User: The target is a DUF1963 domain-containing protein from Actinomycetes: MQPWWQIPLEAAARREHGRDLRVQLEIDLLVYRVPIEVRGRRDPVPVAVYFFARPPYDCWGLPPEEYPRVIADRGRPSPHRMPEDNALCLYYPRSPVGQRWRPELGLLALLDLTRDHLFFEDHWWATGGRRGGVWLGDEQPHGFPRKAA

The starting design is a 65-residue minibinder: MPFFFESAEEARRWFERNGYEVVALYRVAPDADLDDFDPPEPDSAVYQYRHNGEAFIFIIRPRRA

Predicted starting complex, target first:
Amino acid sequence: MQPWWQIPLEAAARREHGRDLRVQLEIDLLVYRVPIEVRGRRDPVPVAVYFFARPPYDCWGLPPEEYPRVIADRGRPSPHRMPEDNALCLYYPRSPVGQRWRPELGLLALLDLTRDHLFFEDHWWATGGRRGGVWLGDEQPHGFPRKAA
Amino acid sequence: MPFFFESAEEARRWFERNGYEVVALYRVAPDADLDDFDPPEPDSAVYQYRHNGEAFIFIIRPRRA
Repeated sequence: MQPWWQIPLEAAARREHGRDLRVQLEIDLLVYRVPIEVRGRRDPVPVAVYFFARPPYDCWGLPPEEYPRVIADRGRPSPHRMPEDNALCLYYPRSPVGQRWRPELGLLALLDLTRDHLFFEDHWWATGGRRGGVWLGDEQPHGFPRKAA
Repeated sequence: MPFFFESAEEARRWFERNGYEVVALYRVAPDADLDDFDPPEPDSAVYQYRHNGEAFIFIIRPRRA
């Protein structure tokens, strides 16, 4: 049985990326793979978006389809990535619904967040990284924890 | 809810019900690389289906009038 949101989810991304969008379907896993352009990078970045039926990571109370795992490049560990696998921390899952991604917004919107996150991270590294780097994105809407712990 | 088809035939029917045409279907090794399959047209897509040690590659496109 396929989720009701899958066809609407991928429609805009398929129009934008065409045959570059690849899909893997398994009984408990849906993966979208697509190279994306990021400002300042010479080569397209391979991105994989994983929708697990039973995620092996904490979803912070969200249903699995509202917190997919996004892997992009093999970048260095940073405060804007999950420490376990360097997955991108694109939005804070406990933010109000209007400040986070949901399947109804579509895969292309998630890929746009991914592109922006990689650009913000590149800028952060270029401006100092852990030693005073500047993050151009909003910390809460782009997956930063609210707590200073 | 889980994402799945119970068989390759169920997957074919689902694509066809949802406005796609399956233009090719390959039975492949479970570890086959999706990047080895190039869709013939810009509006085509590559889907890999895996179940019980079997894998299939579907090449699909929007149904033409």

What is the site like?

Expert: It spans the target's N-terminus, an arginine-bearing helix, the strand from Arg22 to Glu26, and nearby hydrophobic residues such as Leu29 and Phe52. All structures and outcomes here are computed, with no experimental check. The starting design, our first parent, has no reliable docked position.

User: My edits are all to the binder. How does a variant with phenylalanine 15 to valine in the helix, leucine 34 to phenylalanine in a loop, and arginine 50 to glutamate in strand 2 compare with the parent?

Expert: It is predicted to fall short. Neither docks convincingly, so contacts cannot say why.

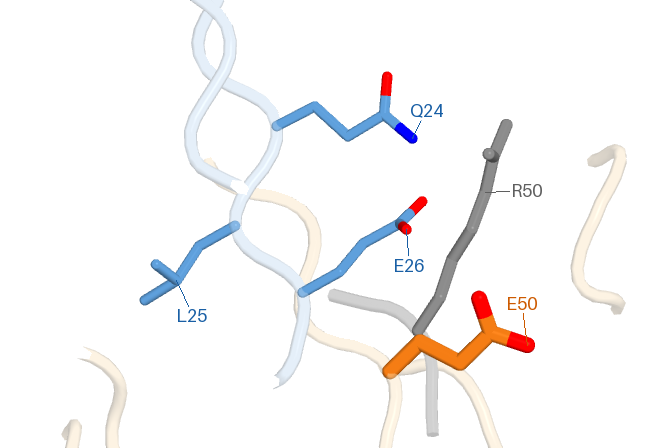
Arginine 50 to glutamate near target Gln24, Leu25 and Glu26, with the old side chain gray, the new orange and the target blue. Dashes in these pictures mark polar contacts in a single prediction; some don't hold up in repeat predictions, and the text doesn't count them.

User: Which way does proline 2 to isoleucine, in the N-terminal loop, shift affinity?

Expert: Neither way, by prediction. Ile2 only grazes target Met1, Gln2 and Asp28, probably too lightly to matter.

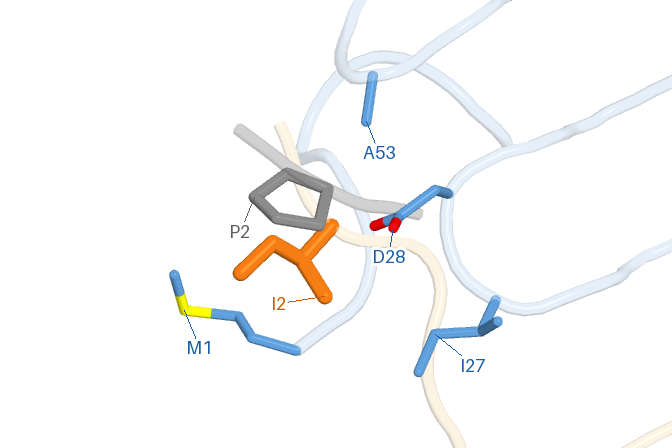
Proline 2 to isoleucine near target Met1, Ile27 and Asp28.

User: Does tyrosine 47 to tryptophan, in strand 2, undermine the parent?

Expert: Yes, predicted binding weakens. The placement remains too uncertain to give a reason.

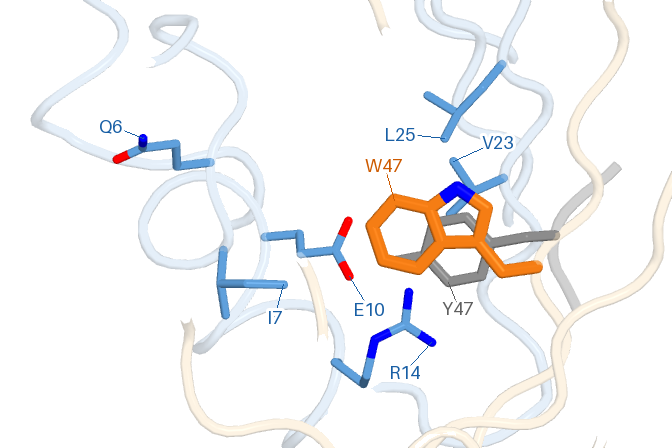
Tyrosine 47 to tryptophan near target Glu10, Arg14 and Val23.

User: How is binding affected by histidine 51 to glutamine, on the same strand?

Expert: Hardly at all in the prediction, and the binder still finds no settled position.

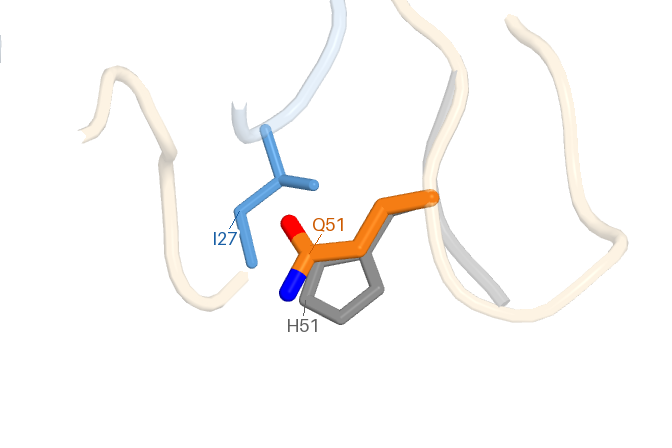
Histidine 51 to glutamine near target Ile27.

User: What's the verdict on phenylalanine 3 to leucine in the N-terminal loop, with valine 46 to lysine in strand 2?

Expert: Unfavorable: weaker predicted binding. There are no dependable contacts to explain it.

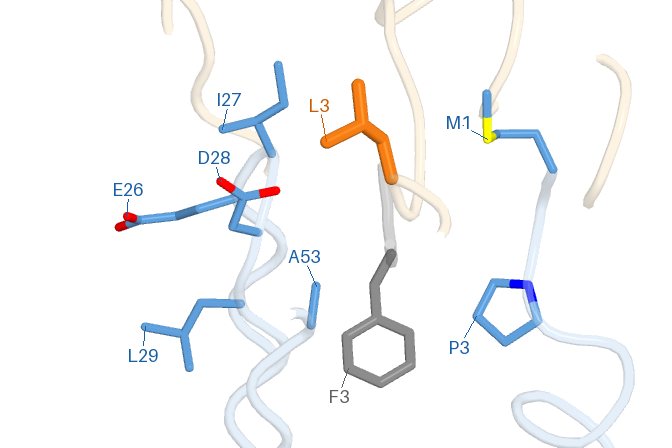
Phenylalanine 3 to leucine near target Pro3, Ile27 and Leu29.

User: True or false: with leucine 34 to isoleucine, the binder no longer binds as well.

Expert: False; it is predicted to bind better, and becomes the parent. The binder now docks, with Ile34 resting against target Arg22 and Gln24 and its backbone hydrogen-bonding to Arg22. Branching close to the backbone may steady this loop.

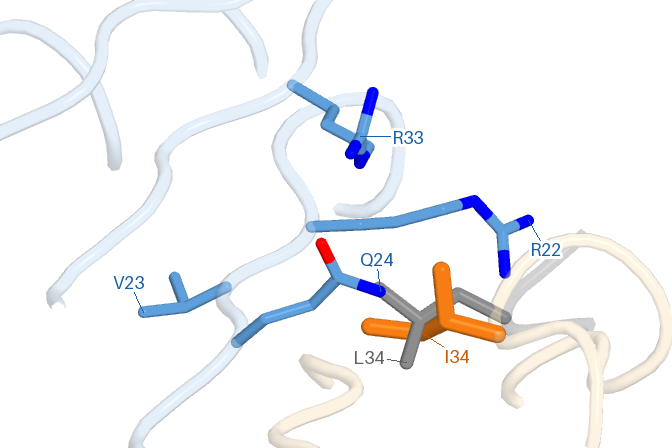
Leucine 34 to isoleucine near target Arg22 and Gln24.

User: Take isoleucine 34 to leucine, glutamate 41 to aspartate and arginine 50 to aspartate. Loop residue Glu41 brushes target Arg19, while Arg50 pairs backbones with target Leu25 and salt-bridges target Glu26. How does this compare?

Expert: It falls far short in the prediction and loses its defined placement. Undoing Ile34 and putting a negative charge beside target Glu26 are both plausible causes.

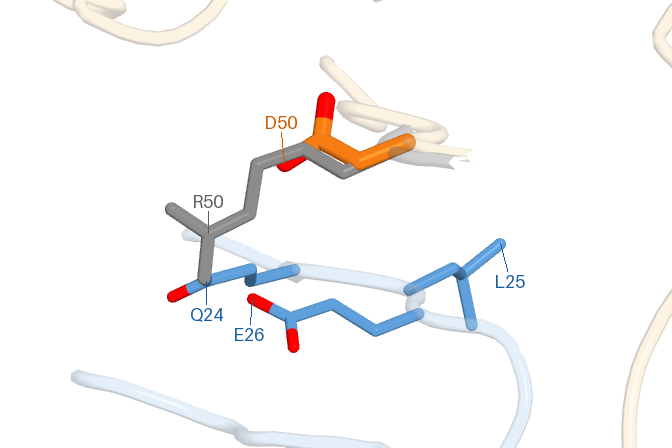
Arginine 50 to aspartate near target Leu25 and Glu26.

User: Which way does affinity go with phenylalanine 4 to alanine, tryptophan 14 to tyrosine and alanine 45 to threonine? On the target, Phe4 touches Met1 and Ile27, helical Trp14 covers Gln2, Gln6 and Ile7, and strand residue Ala45 grazes Arg14.

Expert: Likely upward, and all three are kept. Ala4 lies against target Glu26 and Ile27, Tyr14 retains Gln2 and Ile7, and Thr45 and binder Tyr20 gain hydrogen bonds to target Arg14. Hydroxyls suit arginine, though no single edit can be credited.

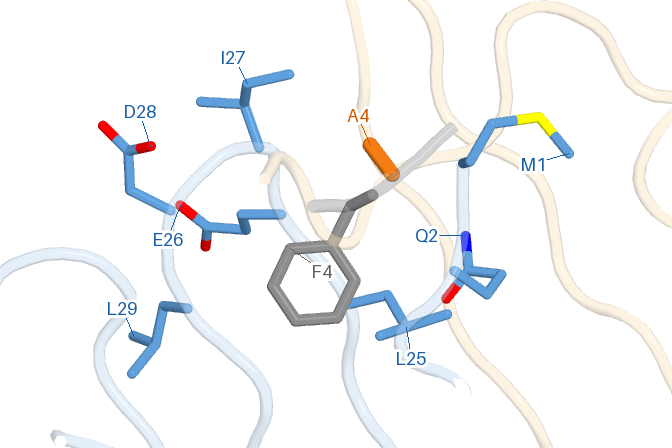
Phenylalanine 4 to alanine near target Met1, Glu26 and Ile27.

User: Phe3 nestles among target Pro3, Trp5, Leu29, Leu30, Phe51, Phe52 and Ala53. Does phenylalanine 3 to leucine alone undermine the parent?

Expert: Yes, predicted binding drops. Leu3 keeps target Trp5, Leu29 and Leu30 but no longer reaches the rest. The pocket apparently needs the larger aromatic ring.

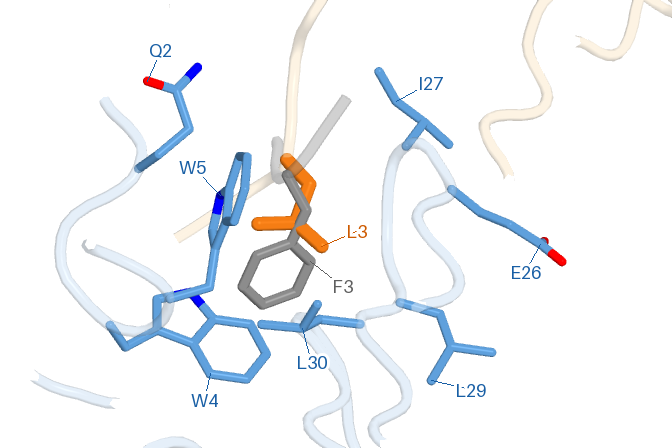
Phenylalanine 3 to leucine near target Trp5, Leu29 and Leu30.

User: How is binding affected by proline 40 to alanine, in a loop, with proline 62 to glutamate, in strand 3? Neither proline has a lasting target contact.

Expert: Positively, by prediction, and both carry forward. Glu62 salt-bridges target Arg15, and the backbones of Ala40 and Pro39 hydrogen-bond to target Arg19, although binder Asp35 loses its bridge to target Arg22. Charge pairing, a freer loop or both may help.

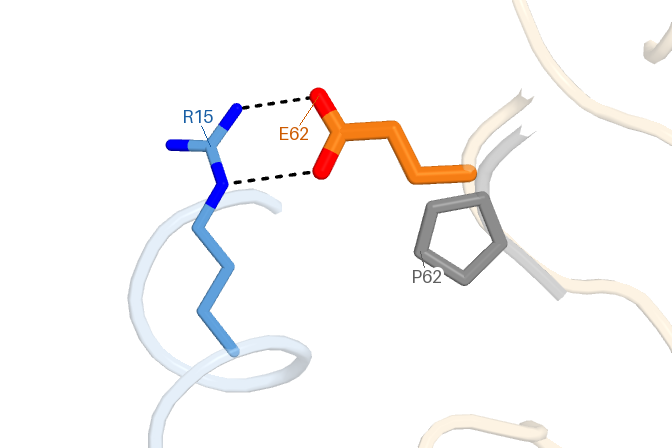
Proline 62 to glutamate near target Arg15.

User: What's the verdict on proline 39 to glutamine? Pro39 also leans on target Arg19.

Expert: Unfavorable: weaker predicted binding. Gln39 makes no lasting contact, and binder Asp38 loses its salt bridge to target Arg22. This proline's rigid ring probably shapes the loop.

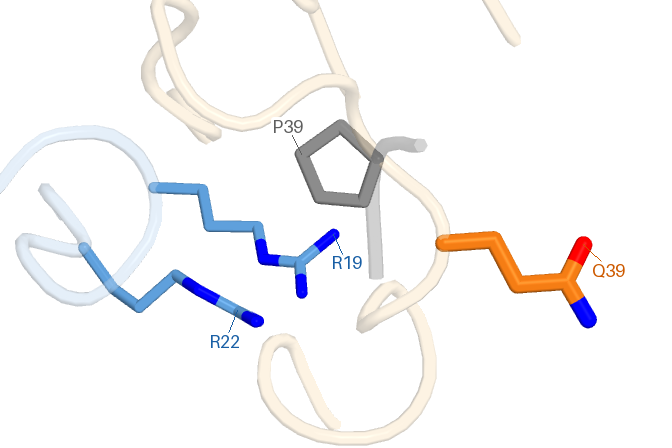
Proline 39 to glutamine near target Arg19 and Arg22.

User: In strand 1, Tyr20 touches target Ile7 and hydrogen-bonds to Arg14; Thr45 touches target Arg14 and Leu21. True or false: tyrosine 20 to isoleucine with threonine 45 to glutamine weakens binding.

Expert: False; predicted binding is about equal, so the parent stays. Ile20 keeps the packing without the hydrogen bond, while Gln45 bonds to the backbone of target Arg14 and Gly18, perhaps compensating.

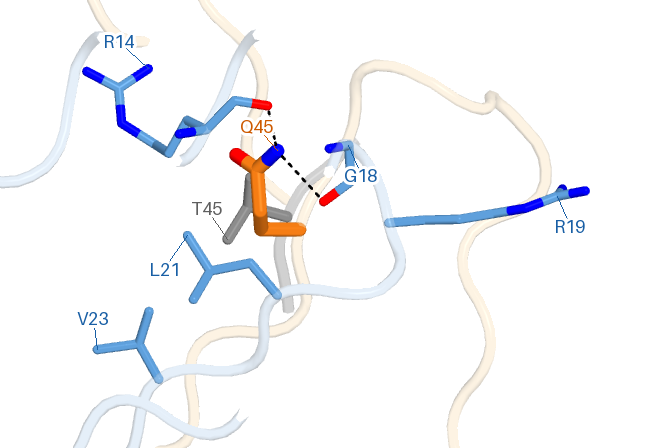
Threonine 45 to glutamine near target Arg14, Gly18 and Leu21.

User: Loop residue Ser44 pairs backbones with target Arg19. How does serine 44 to alanine compare?

Expert: It closely matches the parent in the prediction. Ala44 makes the same backbone bond, so the hydroxyl seems dispensable.

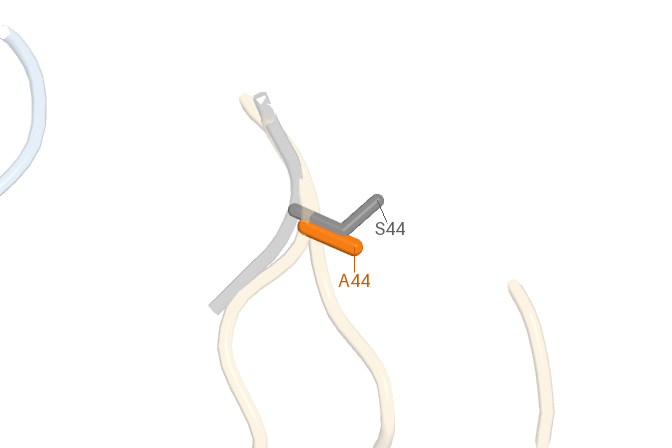
Serine 44 to alanine, with no target residue close enough to draw.

User: Which way do proline 2 to arginine, alanine 4 to phenylalanine and threonine 45 to alanine move affinity? Pro2 skims the target's N-terminus, Ala4 pairs backbones with target Glu26, and Thr45 touches target Arg14 and Leu21.

Expert: Likely downward. Arg2 still only skims, Phe4 loses Glu26, and Ala45 loses Leu21. Reversing two earlier edits may be the cost, but their shares are unclear.

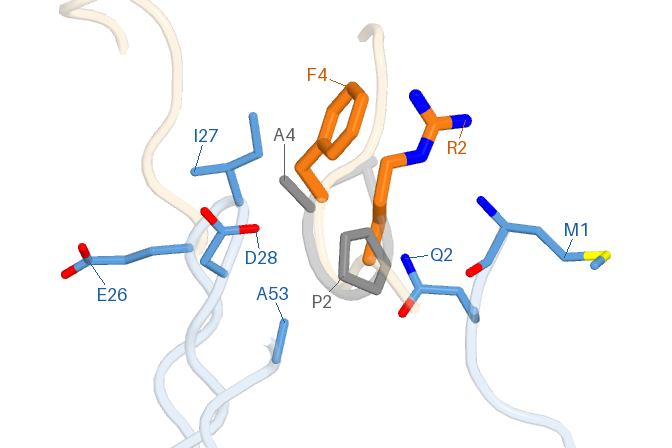
Alanine 4 to phenylalanine and proline 2 to arginine near target Gln2, Glu26 and Ile27.

User: Does aspartate 38 to serine undermine the parent, given that loop residue's salt bridge to target Arg22?

Expert: No, it is predicted to keep pace, though it is not adopted. Ser38 hardly reaches Arg22, but binder Asp35 takes over the bridge, which may cover the loss.

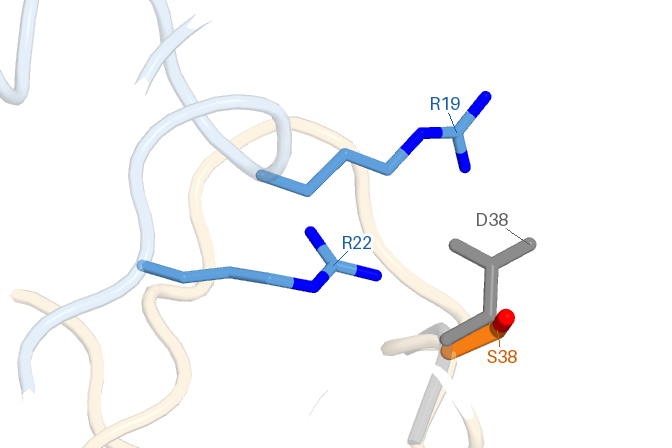
Aspartate 38 to serine near target Arg19 and Arg22.

User: How is binding affected by tyrosine 49 to asparagine? This strand 2 residue only grazes target Leu25.

Expert: Very positively in the prediction, making this the parent. Asn49 also only grazes Leu25, so its own contacts don't explain the gain. Elsewhere, binder Phe15 meets target Ile7, Phe58 meets target Leu25, and Thr45 bonds to target Gly18's backbone. Removing bulk may let the binder settle better.

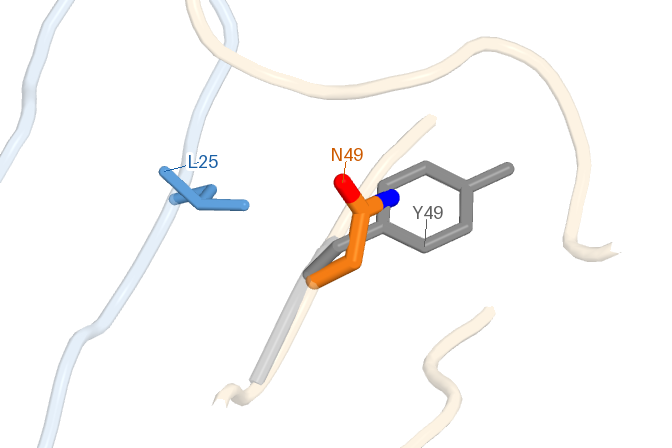
Tyrosine 49 to asparagine near target Leu25.

User: What's the verdict on isoleucine 34 to tyrosine with glutamate 62 to isoleucine? Ile34 rests on target Arg22 and Gln24, and Glu62 bridges to target Arg15.

Expert: Unfavorable: weaker predicted binding. Tyr34 keeps those contacts and adds target Val23, but Ile62 loses the salt bridge and binder Gln48 loses its hydrogen bond to target Gln24. Either edit could be responsible.

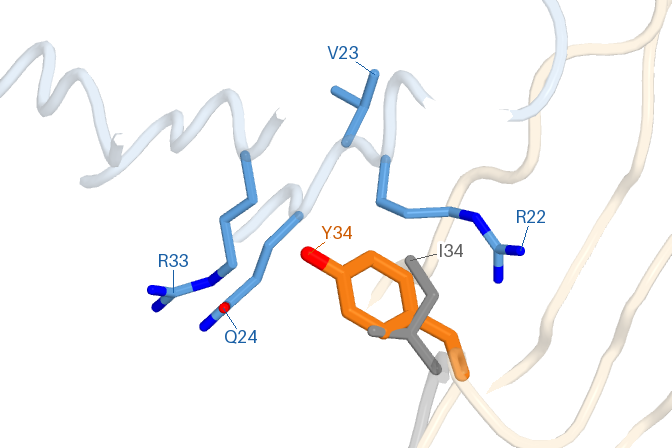
Isoleucine 34 to tyrosine near target Arg22, Val23 and Gln24.

User: Which design is best overall?

Expert: The Asn49 variant, which also carries Ala4, Tyr14, Ile34, Ala40, Thr45 and Glu62. It is predicted to bind far better than the start, with a confidently modelled interface: MPFAFESAEEARRYFERNGYEVVALYRVAPDADIDDFDPAEPDSTVYQNRHNGEAFIFIIRERRA

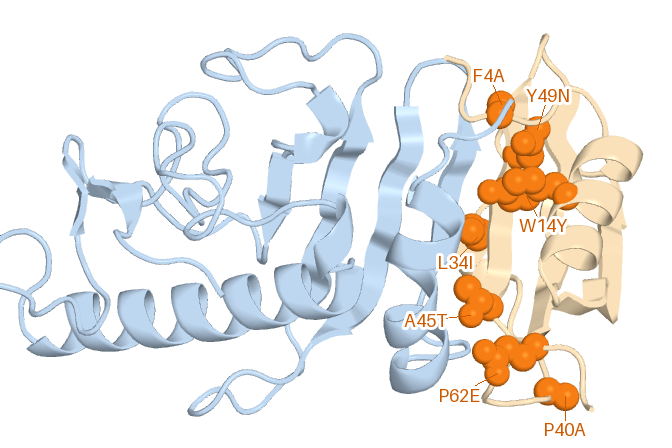
The final complex, with the target pale blue, the binder pale orange and side chains changed from the start as orange spheres.

User: What does this target want from a binder?

Expert: The predictions favor an aromatic ring at binder position 3, filling the pocket around target Trp5 and Phe52. They favor strand pairing through binder Val46, Gln48 and Arg50 with target Val23 and Leu25, with Arg50's positive charge facing target Glu26. Isoleucine at 34 and proline at 39 suit the loop along target Arg22 and Arg19, and asparagine is strongly preferred to tyrosine at 49.

With less certainty, since these edits come in groups, they favor a small residue at 4, a hydrogen-bonding side chain at 45 near target Arg14, and an acid at 62 facing target Arg15. Positions 2, 38 and 44 tolerate some change. The predictions argue against shrinking Phe3, replacing Pro39, tryptophan at 47 and, more tentatively, an acid at 50.